# Shaping a minibinder against a phage tail assembly chaperone

Our target comes from a phage tail assembly chaperone of Moraxella cuniculi DSM 21768: MSKFTRDTLLKAIAKPAKPKQVTVGDQSFYIRKISVKEQSELAKLNDGKDADVFQGVANLALVGLSDEDGNQLLTTDDLDAVLQMPVEMLFGLADQINHFNGFNKTVETAEKN

Our starting point is this 64-residue minibinder: MYEFLRKWVRRDPDGVSKSLKDEALELIDRIANNPNVTPEEWSRLYDLLMELQRQIREILAAAQ

Folding the sequences together gives this model.
Amino acid sequence: MSKFTRDTLLKAIAKPAKPKQVTVGDQSFYIRKISVKEQSELAKLNDGKDADVFQGVANLALVGLSDEDGNQLLTTDDLDAVLQMPVEMLFGLADQINHFNGFNKTVETAEKN
Amino acid sequence: MYEFLRKWVRRDPDGVSKSLKDEALELIDRIANNPNVTPEEWSRLYDLLMELQRQIREILAAAQ
């Protein structure tokens, strides 16, 4: 048997990373690591001239919410349900996903661009 | 998320309140640098983004 076939490699890299359990308010969630492809797709969705700011936050939650096994829990069909979350819960959840994925920014370069 | 929010706030049709933009950007930076954000801070950010989006929509609709 060979450990370095195309098929075994692709299967290994497709395996979801371990999710993290977080609590926002009094509700518990699992959150996941977002792939490079998913990050790129989020950036494209958020780059439109008529991009809705709240849909942008909700899109992060749609991609970042996880089942217990690290698989994506929701799809784009669930956007309206996510947008109905209390604002503190949605933003808090998105913040947790942001931190788990290392997307947080602490530098002030944003003022220049 | 915070890069997206900053870029979105900086979308700047003429006529959007500069003081509201400045307040939103300051709050975003404060939130991004603080891991212990309160529900009140999230609500304030929401209110600022709602008002900014309302102003942008009015300007774009008037330009149609």
């Amino acid at each position: 048997m060979s450990k370095f076939t195309r098929d075994t490699l692709l299967k290994a890299i497709a395996k979801p990373a371990k999710p993290k359990q977080v609590t926002v308010g009094d509700q518990s969630f699992y959150i996941r690591k977002i792939s490079v492809k998913e990050q790129s797709e989020l950036a494209k969705l958020n780059d439109g001239k008529d991009a809705d700011v709240f849909q942008g936050v909700a899109n992060l939650a749609l991609v970042g919410l996880s089942d217990e096994d690290g698989n994506q829990l929701l799809t784009t069909d669930d956007l309206d349900a996510v947008l109905q979350m209390p604002v503190e819960m949605l933003f808090g959840l998105a913040d947790q996903i942001n931190h788990f994925n290392g997307f947080n920014k602490t530098v002030e370069t944003a003022e220049k661009n | 998320m915070y890069e997206f929010l900053r870029k979105w706030v900086r979308r700047d049709p003429d006529g959007v309140s500069k003081s509201l933009k400045d307040e939103a950007l300051e709050l975003i930076d404060r939130i991004a640098n603080n891991p212990n954000v309160t529900p009140e801070e999230w609500s304030r950010l929401y209110d600022l983004l709602m008002e900014l989006q309302r102003q942008i929509r009015e300007i774009l609709a008037a330009a149609q």

The site on the target is mostly helical. It offers nonpolar side chains at Val53, Phe54, Val87 and Phe91, a polar stretch from Asn46 to Asp52 that includes a loop, and another polar patch around Asp95 and Asn98. The binder meets it mainly with its first and third helices.

Nothing here has been tested at the bench: every structure and every effect on binding is a model's prediction. Each step makes replacements in the best binder so far, which we call the template, and is compared with it.

## Step 1: p.Phe4Trp, p.Tyr46His and p.Leu60Arg

We model p.Phe4Trp, p.Tyr46His and p.Leu60Arg together, and they appear to enhance binding. In the first helix, Trp4 lays a larger ring against the same target residues, Asn46, Val53 and Gly56. In the third, His46 still rests on the target's Phe54 and Val87. Arg60, replacing a leucine with no steady partner, lies against the target's Lys49 and forms a salt bridge with Asp50. That charge pair is a plausible contributor, but we cannot divide the credit. All three replacements enter the template.

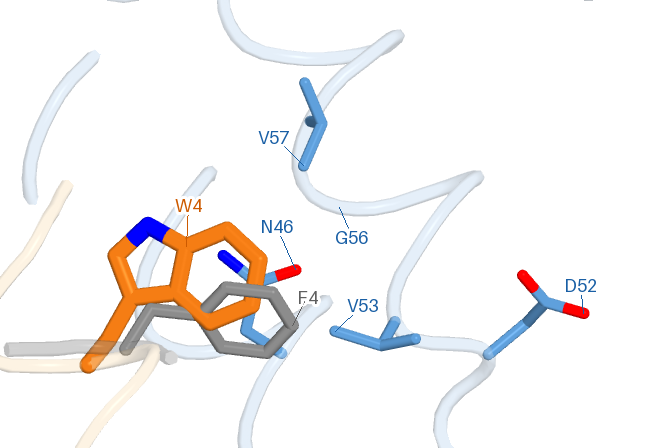
Here is p.Phe4Trp near target Asn46, Val53 and Gly56, with the old side chain gray, the new one orange and the target's residues blue. Each close-up shows one of several predicted models, with close polar atoms joined by dashes; the text follows the consensus of the predictions, so the two can differ.

## Step 2: p.Arg11His and p.His46Leu

For p.Arg11His with p.His46Leu, the predicted verdict is a greatly impaired binder. In the template, Arg11 hydrogen-bonds to the target's backbone at Gly48 and Ala51, while His46 touches Phe54 and Val87. The variant finds no reliable position on the target, so we have no new contacts to read and cannot single out either replacement.

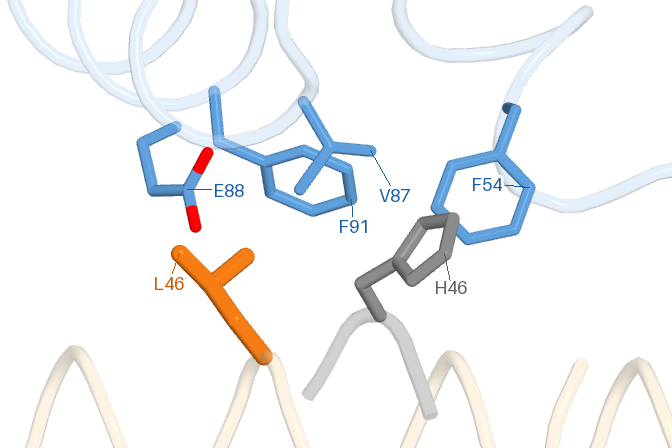
We see p.His46Leu beside target Phe54, Val87 and Phe91.

## Step 3: p.His46Phe, p.Leu49Ala and p.Arg60Asn

With p.His46Phe, p.Leu49Ala and p.Arg60Asn, predicted affinity sinks far below the template's. Again the binder cannot be placed with confidence. Phenylalanine keeps a ring at position 46, but alanine offers little of the surface that Leu49 presses against the target's Val53 and Phe54, and asparagine lacks the charge to pair with its Asp50. Any of these changes could contribute.

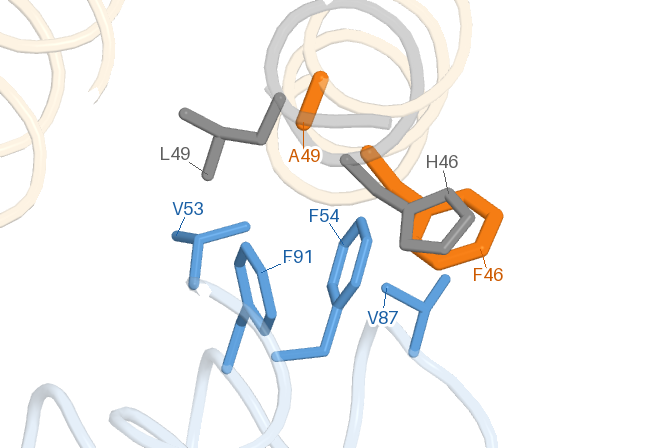
This view shows p.His46Phe and p.Leu49Ala with target Val53, Phe54, Val87 and Phe91.

## Step 4: p.Met50Tyr

Here we model p.Met50Tyr, and it appears to strengthen binding. Both side chains reach from the third helix to the target's Phe54, but a broad, rigid ring may fit against it better than a flexible methionine does. The binder's Arg11 also gains a hydrogen bond to the backbone of target Asp47. Tyr50 joins the template.

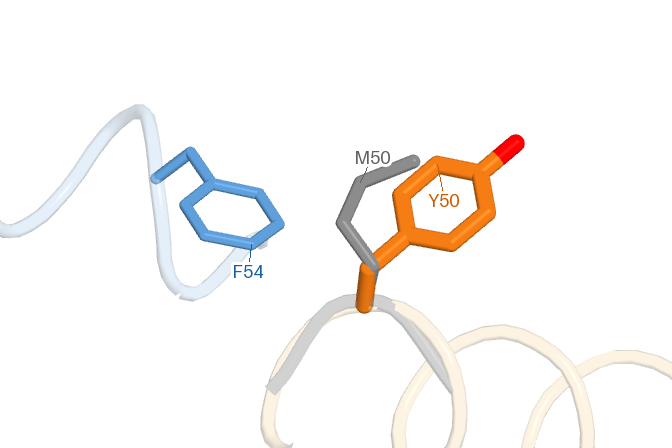
Here p.Met50Tyr is drawn next to target Phe54.

## Step 5: p.Arg11Gly

The computed verdict on p.Arg11Gly is an impaired binder. Arg11 reaches from the first helix to hydrogen-bond with the target's backbone at Asp47 and Gly48, whereas glycine merely grazes Lys49. Arginine's long arm and hydrogen-bond donors suit exposed backbone carbonyls, and losing that reach probably explains the decline.

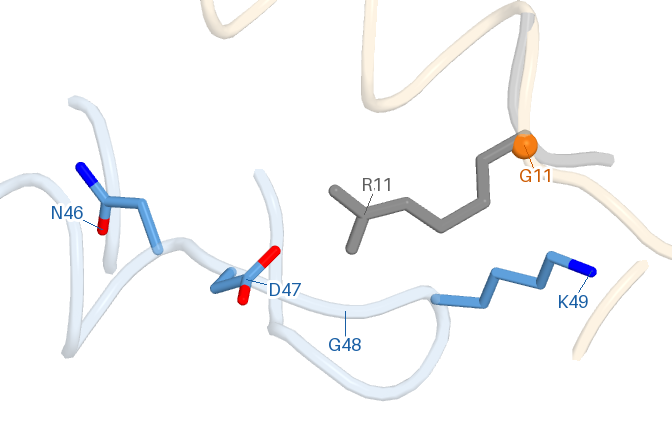
We see p.Arg11Gly beside target Asn46, Asp47, Gly48 and Lys49.

## Step 6: p.Gln53Tyr and p.Arg60Asp

The predicted affinity of the variant carrying p.Gln53Tyr and p.Arg60Asp falls well below the template's. Gln53 hydrogen-bonds to the target's Asp52 and to the backbone of Val53; tyrosine only brushes Asp52. Asp60 puts a negative charge near the target's Asp50, where there was a salt bridge. The binder's Arg57 also loses its bridge to Asp52, and its Leu45 leaves Phe91. Lost polar contacts and repulsion may both be at work.

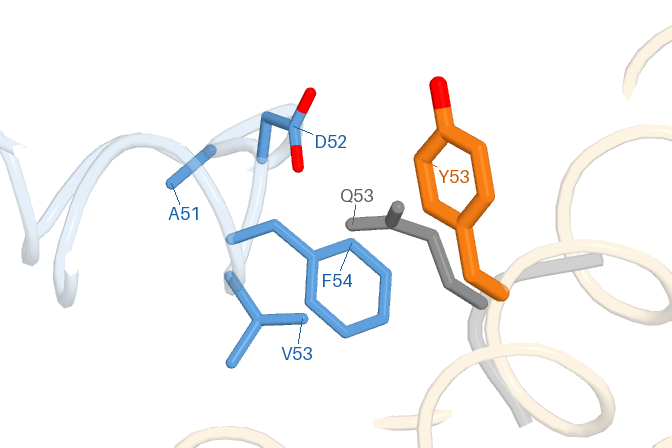
This is p.Gln53Tyr with target Ala51, Asp52, Val53 and Phe54.

## Step 7: p.Tyr2Lys

When we model p.Tyr2Lys, it appears to impair binding. Tyr2, at the start of the first helix, hydrogen-bonds to the target's Asp95 and lies against Asn98 and Asn104. You might expect lysine to pair with that aspartate, but it only skims Asn104, and the binder's Met1 loses touch with target Leu60. The ring seems useful for holding a hydrogen-bonding group in the right place.

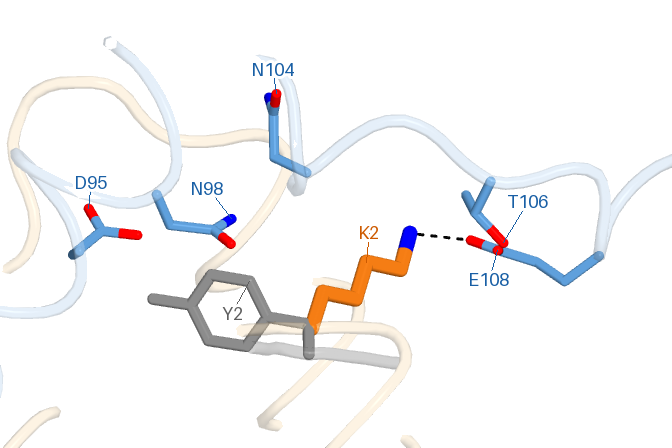
Here is p.Tyr2Lys near target Asp95, Asn98 and Asn104.

## Step 8: p.Arg6Lys and p.Ser43Thr

For p.Arg6Lys with p.Ser43Thr, the predicted verdict is a roughly equivalent binder. Neither residue at position 6 has a steady partner, and position 43 trades a glancing contact with the target's Glu88 for one with Val87. These conservative replacements at the margin are not carried forward.

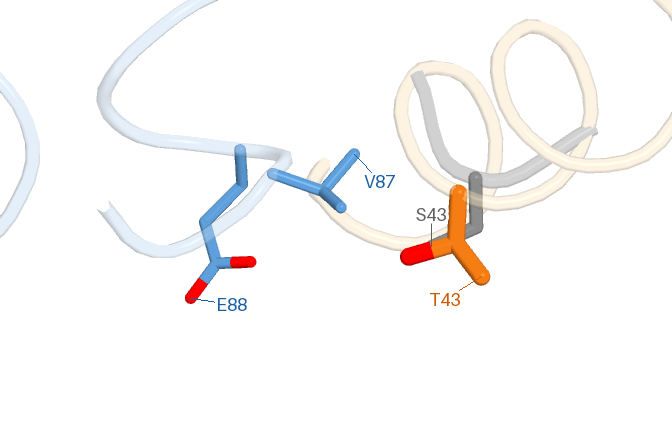
We see p.Ser43Thr beside target Val87 and Glu88.

## Step 9: p.Pro39Glu and p.Leu49Val

With p.Pro39Glu and p.Leu49Val, computed affinity drops far below the template's. Glu39 presses against the target's Glu88, which proline hardly reaches, bringing acid close to acid. The shorter Val49 keeps the target's Val53 and Phe54 but loses Phe91. Contacts from the binder's Met1, Trp8 and Arg11 also disappear, suggesting a wider disturbance that either replacement could cause.

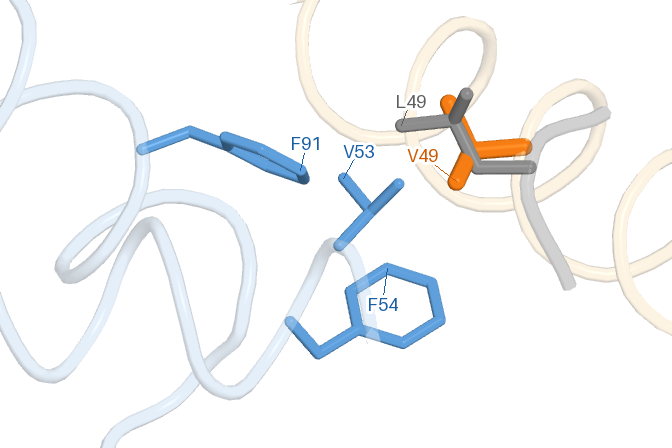
This view shows p.Leu49Val with target Val53, Phe54 and Phe91.

## Step 10: p.Glu3Ala and p.Asp12Ala

We model p.Glu3Ala with p.Asp12Ala, and the pair appears to enhance binding. The contacts do not explain it: Glu3 just grazes the target's Val107, Asp12 sits in a loop with no steady partner, and neither alanine holds a contact. Perhaps shedding negative charge helps near a site rich in aspartates. Both alanines enter the template.

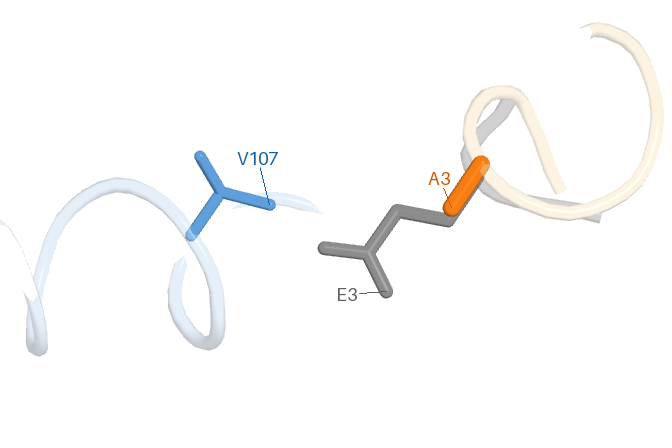
Here p.Glu3Ala is drawn near target Val107.

## Step 11: p.Arg60Lys

The predicted verdict on p.Arg60Lys is an essentially equivalent binder. Lysine gives up arginine's packing against the target's Lys49, but keeps the hydrogen bond to that residue's backbone and the salt bridge with Asp50. A long, positive side chain seems sufficient. The template retains arginine.

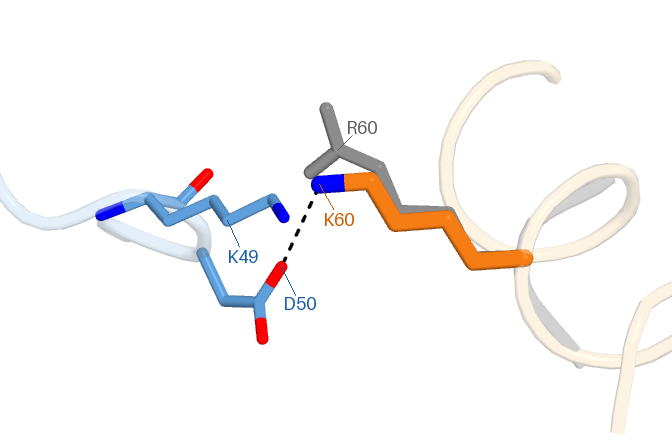
We see p.Arg60Lys beside target Lys49 and Asp50.

## Step 12: p.Arg57Lys

The modeled affinity of the p.Arg57Lys variant probably stays level with the template's. Either side chain extends from the third helix to form a salt bridge with the target's Asp52, which suggests that charge matters more here than the shape of the tip. Arg57 stays.

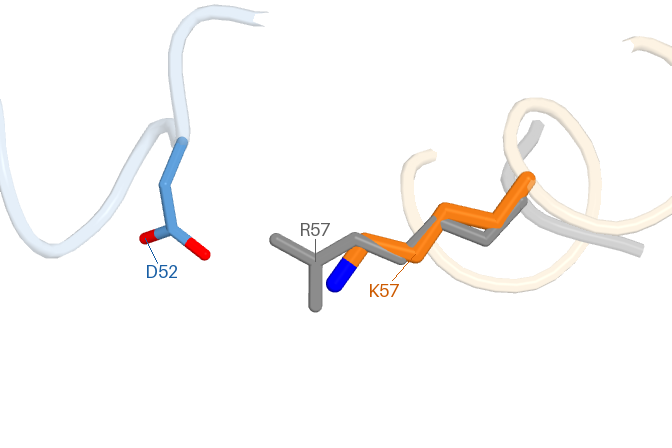
This is p.Arg57Lys next to target Asp52.

## Step 13: p.Leu49Ile, p.Tyr50Asp and p.Arg60Tyr

Modeled together, p.Leu49Ile, p.Tyr50Asp and p.Arg60Tyr appear to impair binding severely. Ile49 misses the target's Phe91. Asp50 of the binder still touches target Phe54, but sets a charge against a nonpolar ring. Tyr60 rests on the target's Lys49 without arginine's hydrogen bond or salt bridge. Other contacts shift too, and no single replacement can take the blame.

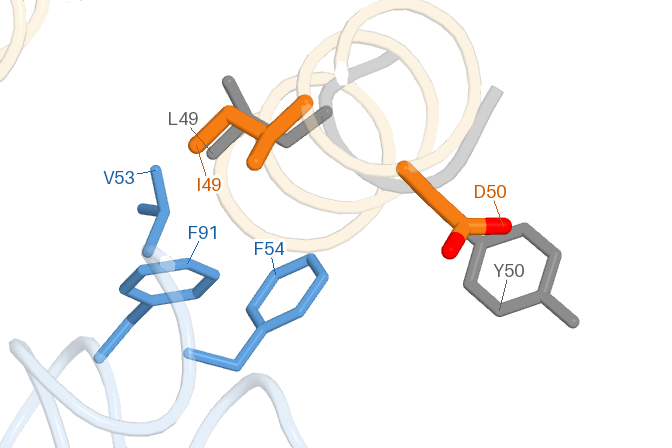
Here are p.Leu49Ile and p.Tyr50Asp with target Val53, Phe54 and Phe91.

## Step 14: p.Arg11His and p.Gln53Arg

For p.Arg11His with p.Gln53Arg, the computed verdict is an impaired binder. Arg11 now hydrogen-bonds to the target's backbone at Asn46, Asp47 and Gly48, while histidine makes no lasting contact. Arg53 gains a salt bridge with the target's Asp52 and touches Phe54, but forfeits glutamine's hydrogen bond to the Val53 backbone. Whatever the new bridge offers, it apparently does not cover the losses.

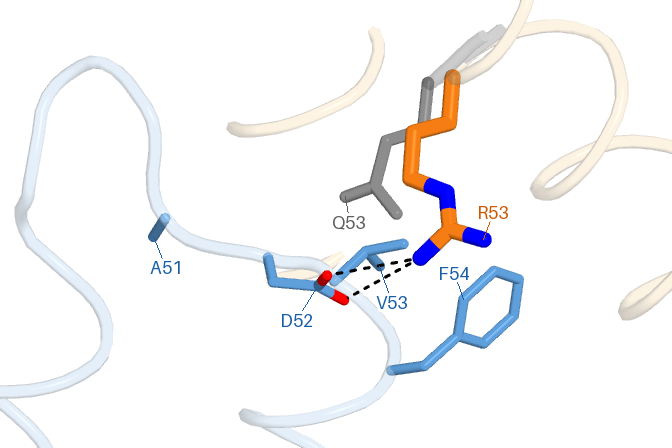
We see p.Gln53Arg beside target Asp52, Val53 and Phe54.

## Step 15: p.Leu49Ile

With p.Leu49Ile alone, predicted affinity sinks far below the template's. Isoleucine matches leucine in size but branches closer to the backbone. It keeps the target's Val53 and Phe54 and loses Phe91. Across the interface, the binder's Trp4 and Arg11 lose their hydrogen bonds to the Asn46 backbone and its Met1 no longer packs against Asn98, although Trp4 picks up Val57. We can infer that leucine's particular shape helps seat the whole binder, which also fits the variants containing valine or alanine here.

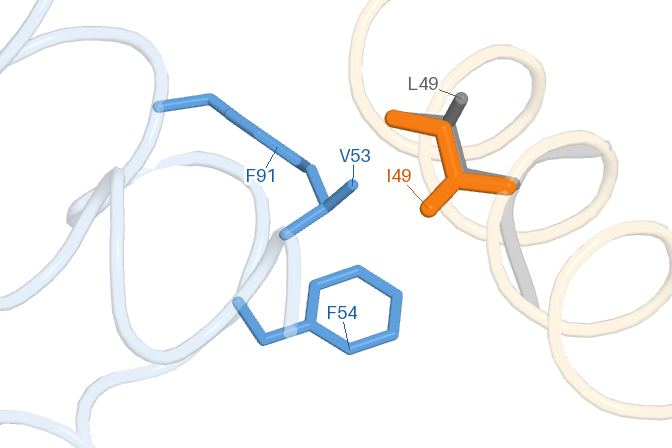
This view shows p.Leu49Ile with target Val53, Phe54 and Phe91.

## Step 16: p.Trp4Ser, p.Arg11Lys and p.Pro39His

We model p.Trp4Ser, p.Arg11Lys and p.Pro39His, and binding appears to weaken. Ser4 still hydrogen-bonds to the target's Asn46 but cannot cover Val53 and Gly56 as tryptophan does. Of arginine's backbone partners, Lys11 keeps only Asp47. His39, like proline, scarcely meets the target's Glu88. The binder's Leu45 and Leu49 also come away from Phe91, so the decline may have several sources.

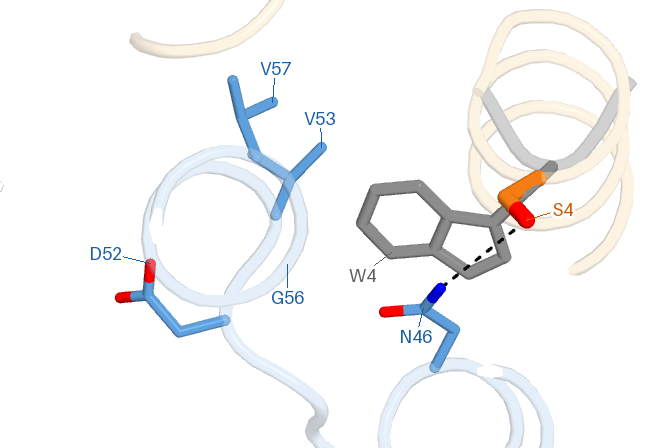
Here is p.Trp4Ser near target Asn46, Val53 and Gly56.

## Step 17: p.Tyr2His, p.Arg11His and p.Pro39Ala

The predicted verdict on p.Tyr2His, p.Arg11His and p.Pro39Ala is an impaired binder. His2 loses tyrosine's hydrogen bond to the target's Asp95 and only brushes Asn98 and Asn104. His11 again lets go of the target's backbone, while Ala39 remains marginal beside Glu88. Both histidines seem too short for their roles, though we cannot separate their effects.

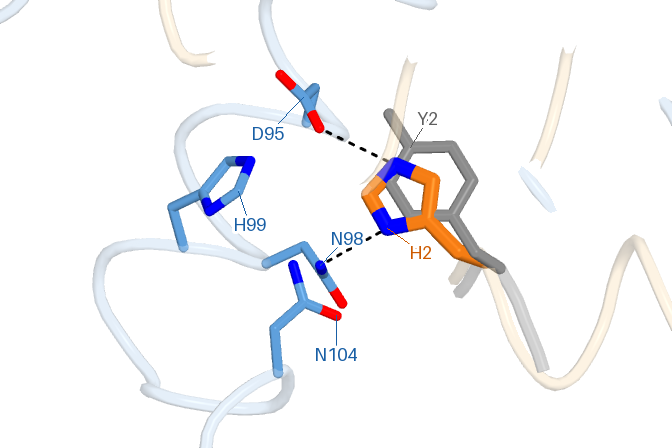
We see p.Tyr2His beside target Asp95, Asn98 and Asn104.

## Step 18: p.Tyr2Asp, p.Lys7Ala and p.Leu49Ala

With p.Tyr2Asp, p.Lys7Ala and p.Leu49Ala, computed affinity falls far below the template's. Asp2 loses the hydrogen bond to the target's Asp95, Ala7 gives up lysine's salt bridge with Asp47, and Ala49 keeps Phe54 but loses Val53 and Phe91. The binder's Trp4 and Trp8 lose their hydrogen bonds to the target's backbone as well. New contacts from Met1 and Trp4 to target Val57 evidently do not compensate.

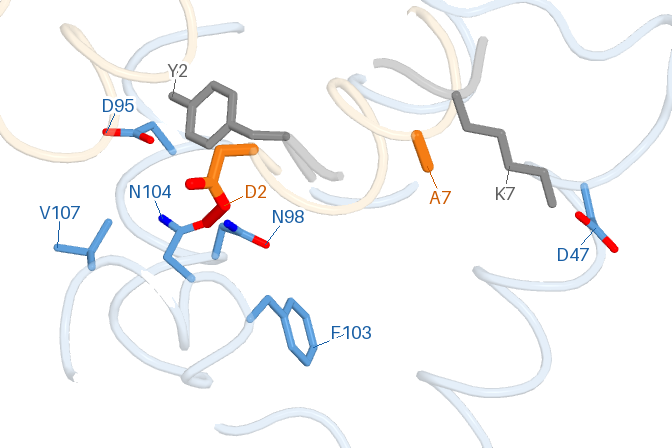
Here are p.Tyr2Asp and p.Lys7Ala with target Asp47, Asp95, Asn98 and Asn104.

## The resulting design

The best design is the template from step 10, carrying p.Glu3Ala, p.Phe4Trp, p.Asp12Ala, p.Tyr46His, p.Met50Tyr and p.Leu60Arg. It is predicted to bind far better than the starting binder, with a confidently modeled interface.

Its sequence is: MYAWLRKWVRRAPDGVSKSLKDEALELIDRIANNPNVTPEEWSRLHDLLYELQRQIREIRAAAQ

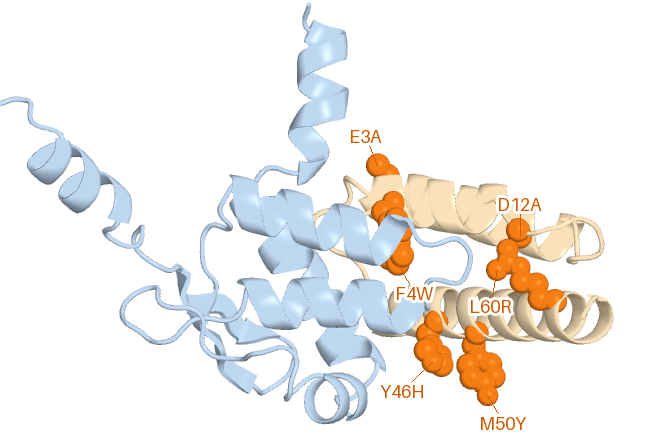
The whole final complex shows the target in pale blue, the binder in pale orange and the side chains that differ from the start as orange spheres.

## What this target wants

At the center, the predictions favor close nonpolar packing on the target's Val53, Phe54 and Phe91. The binder's Leu49 touches all three, and even isoleucine is a poor substitute. Tyrosine is preferred to methionine at position 50. Trp4, Trp8, Trp42, Leu45 and His46 complete the packing, though their individual contributions are not isolated.

Around that center, the predictions favor side chains that reach specific polar partners: binder Tyr2 for target Asp95, Arg11 for the backbone from Asn46 to Gly48, and, on less direct evidence, Gln53 for Asp52 and the Val53 backbone. Positive residues at binder positions 7, 57 and 60 meet target Asp47, Asp52 and Asp50 respectively, and at 57 or 60 lysine serves about as well as arginine. Alanines at 3 and 12 are favored as a pair over the original acids.

What the predictions suggest avoiding is reshaping Leu49, shortening Arg11, giving up Tyr2, or placing acidic side chains against the target's own acids or its Phe54 ring.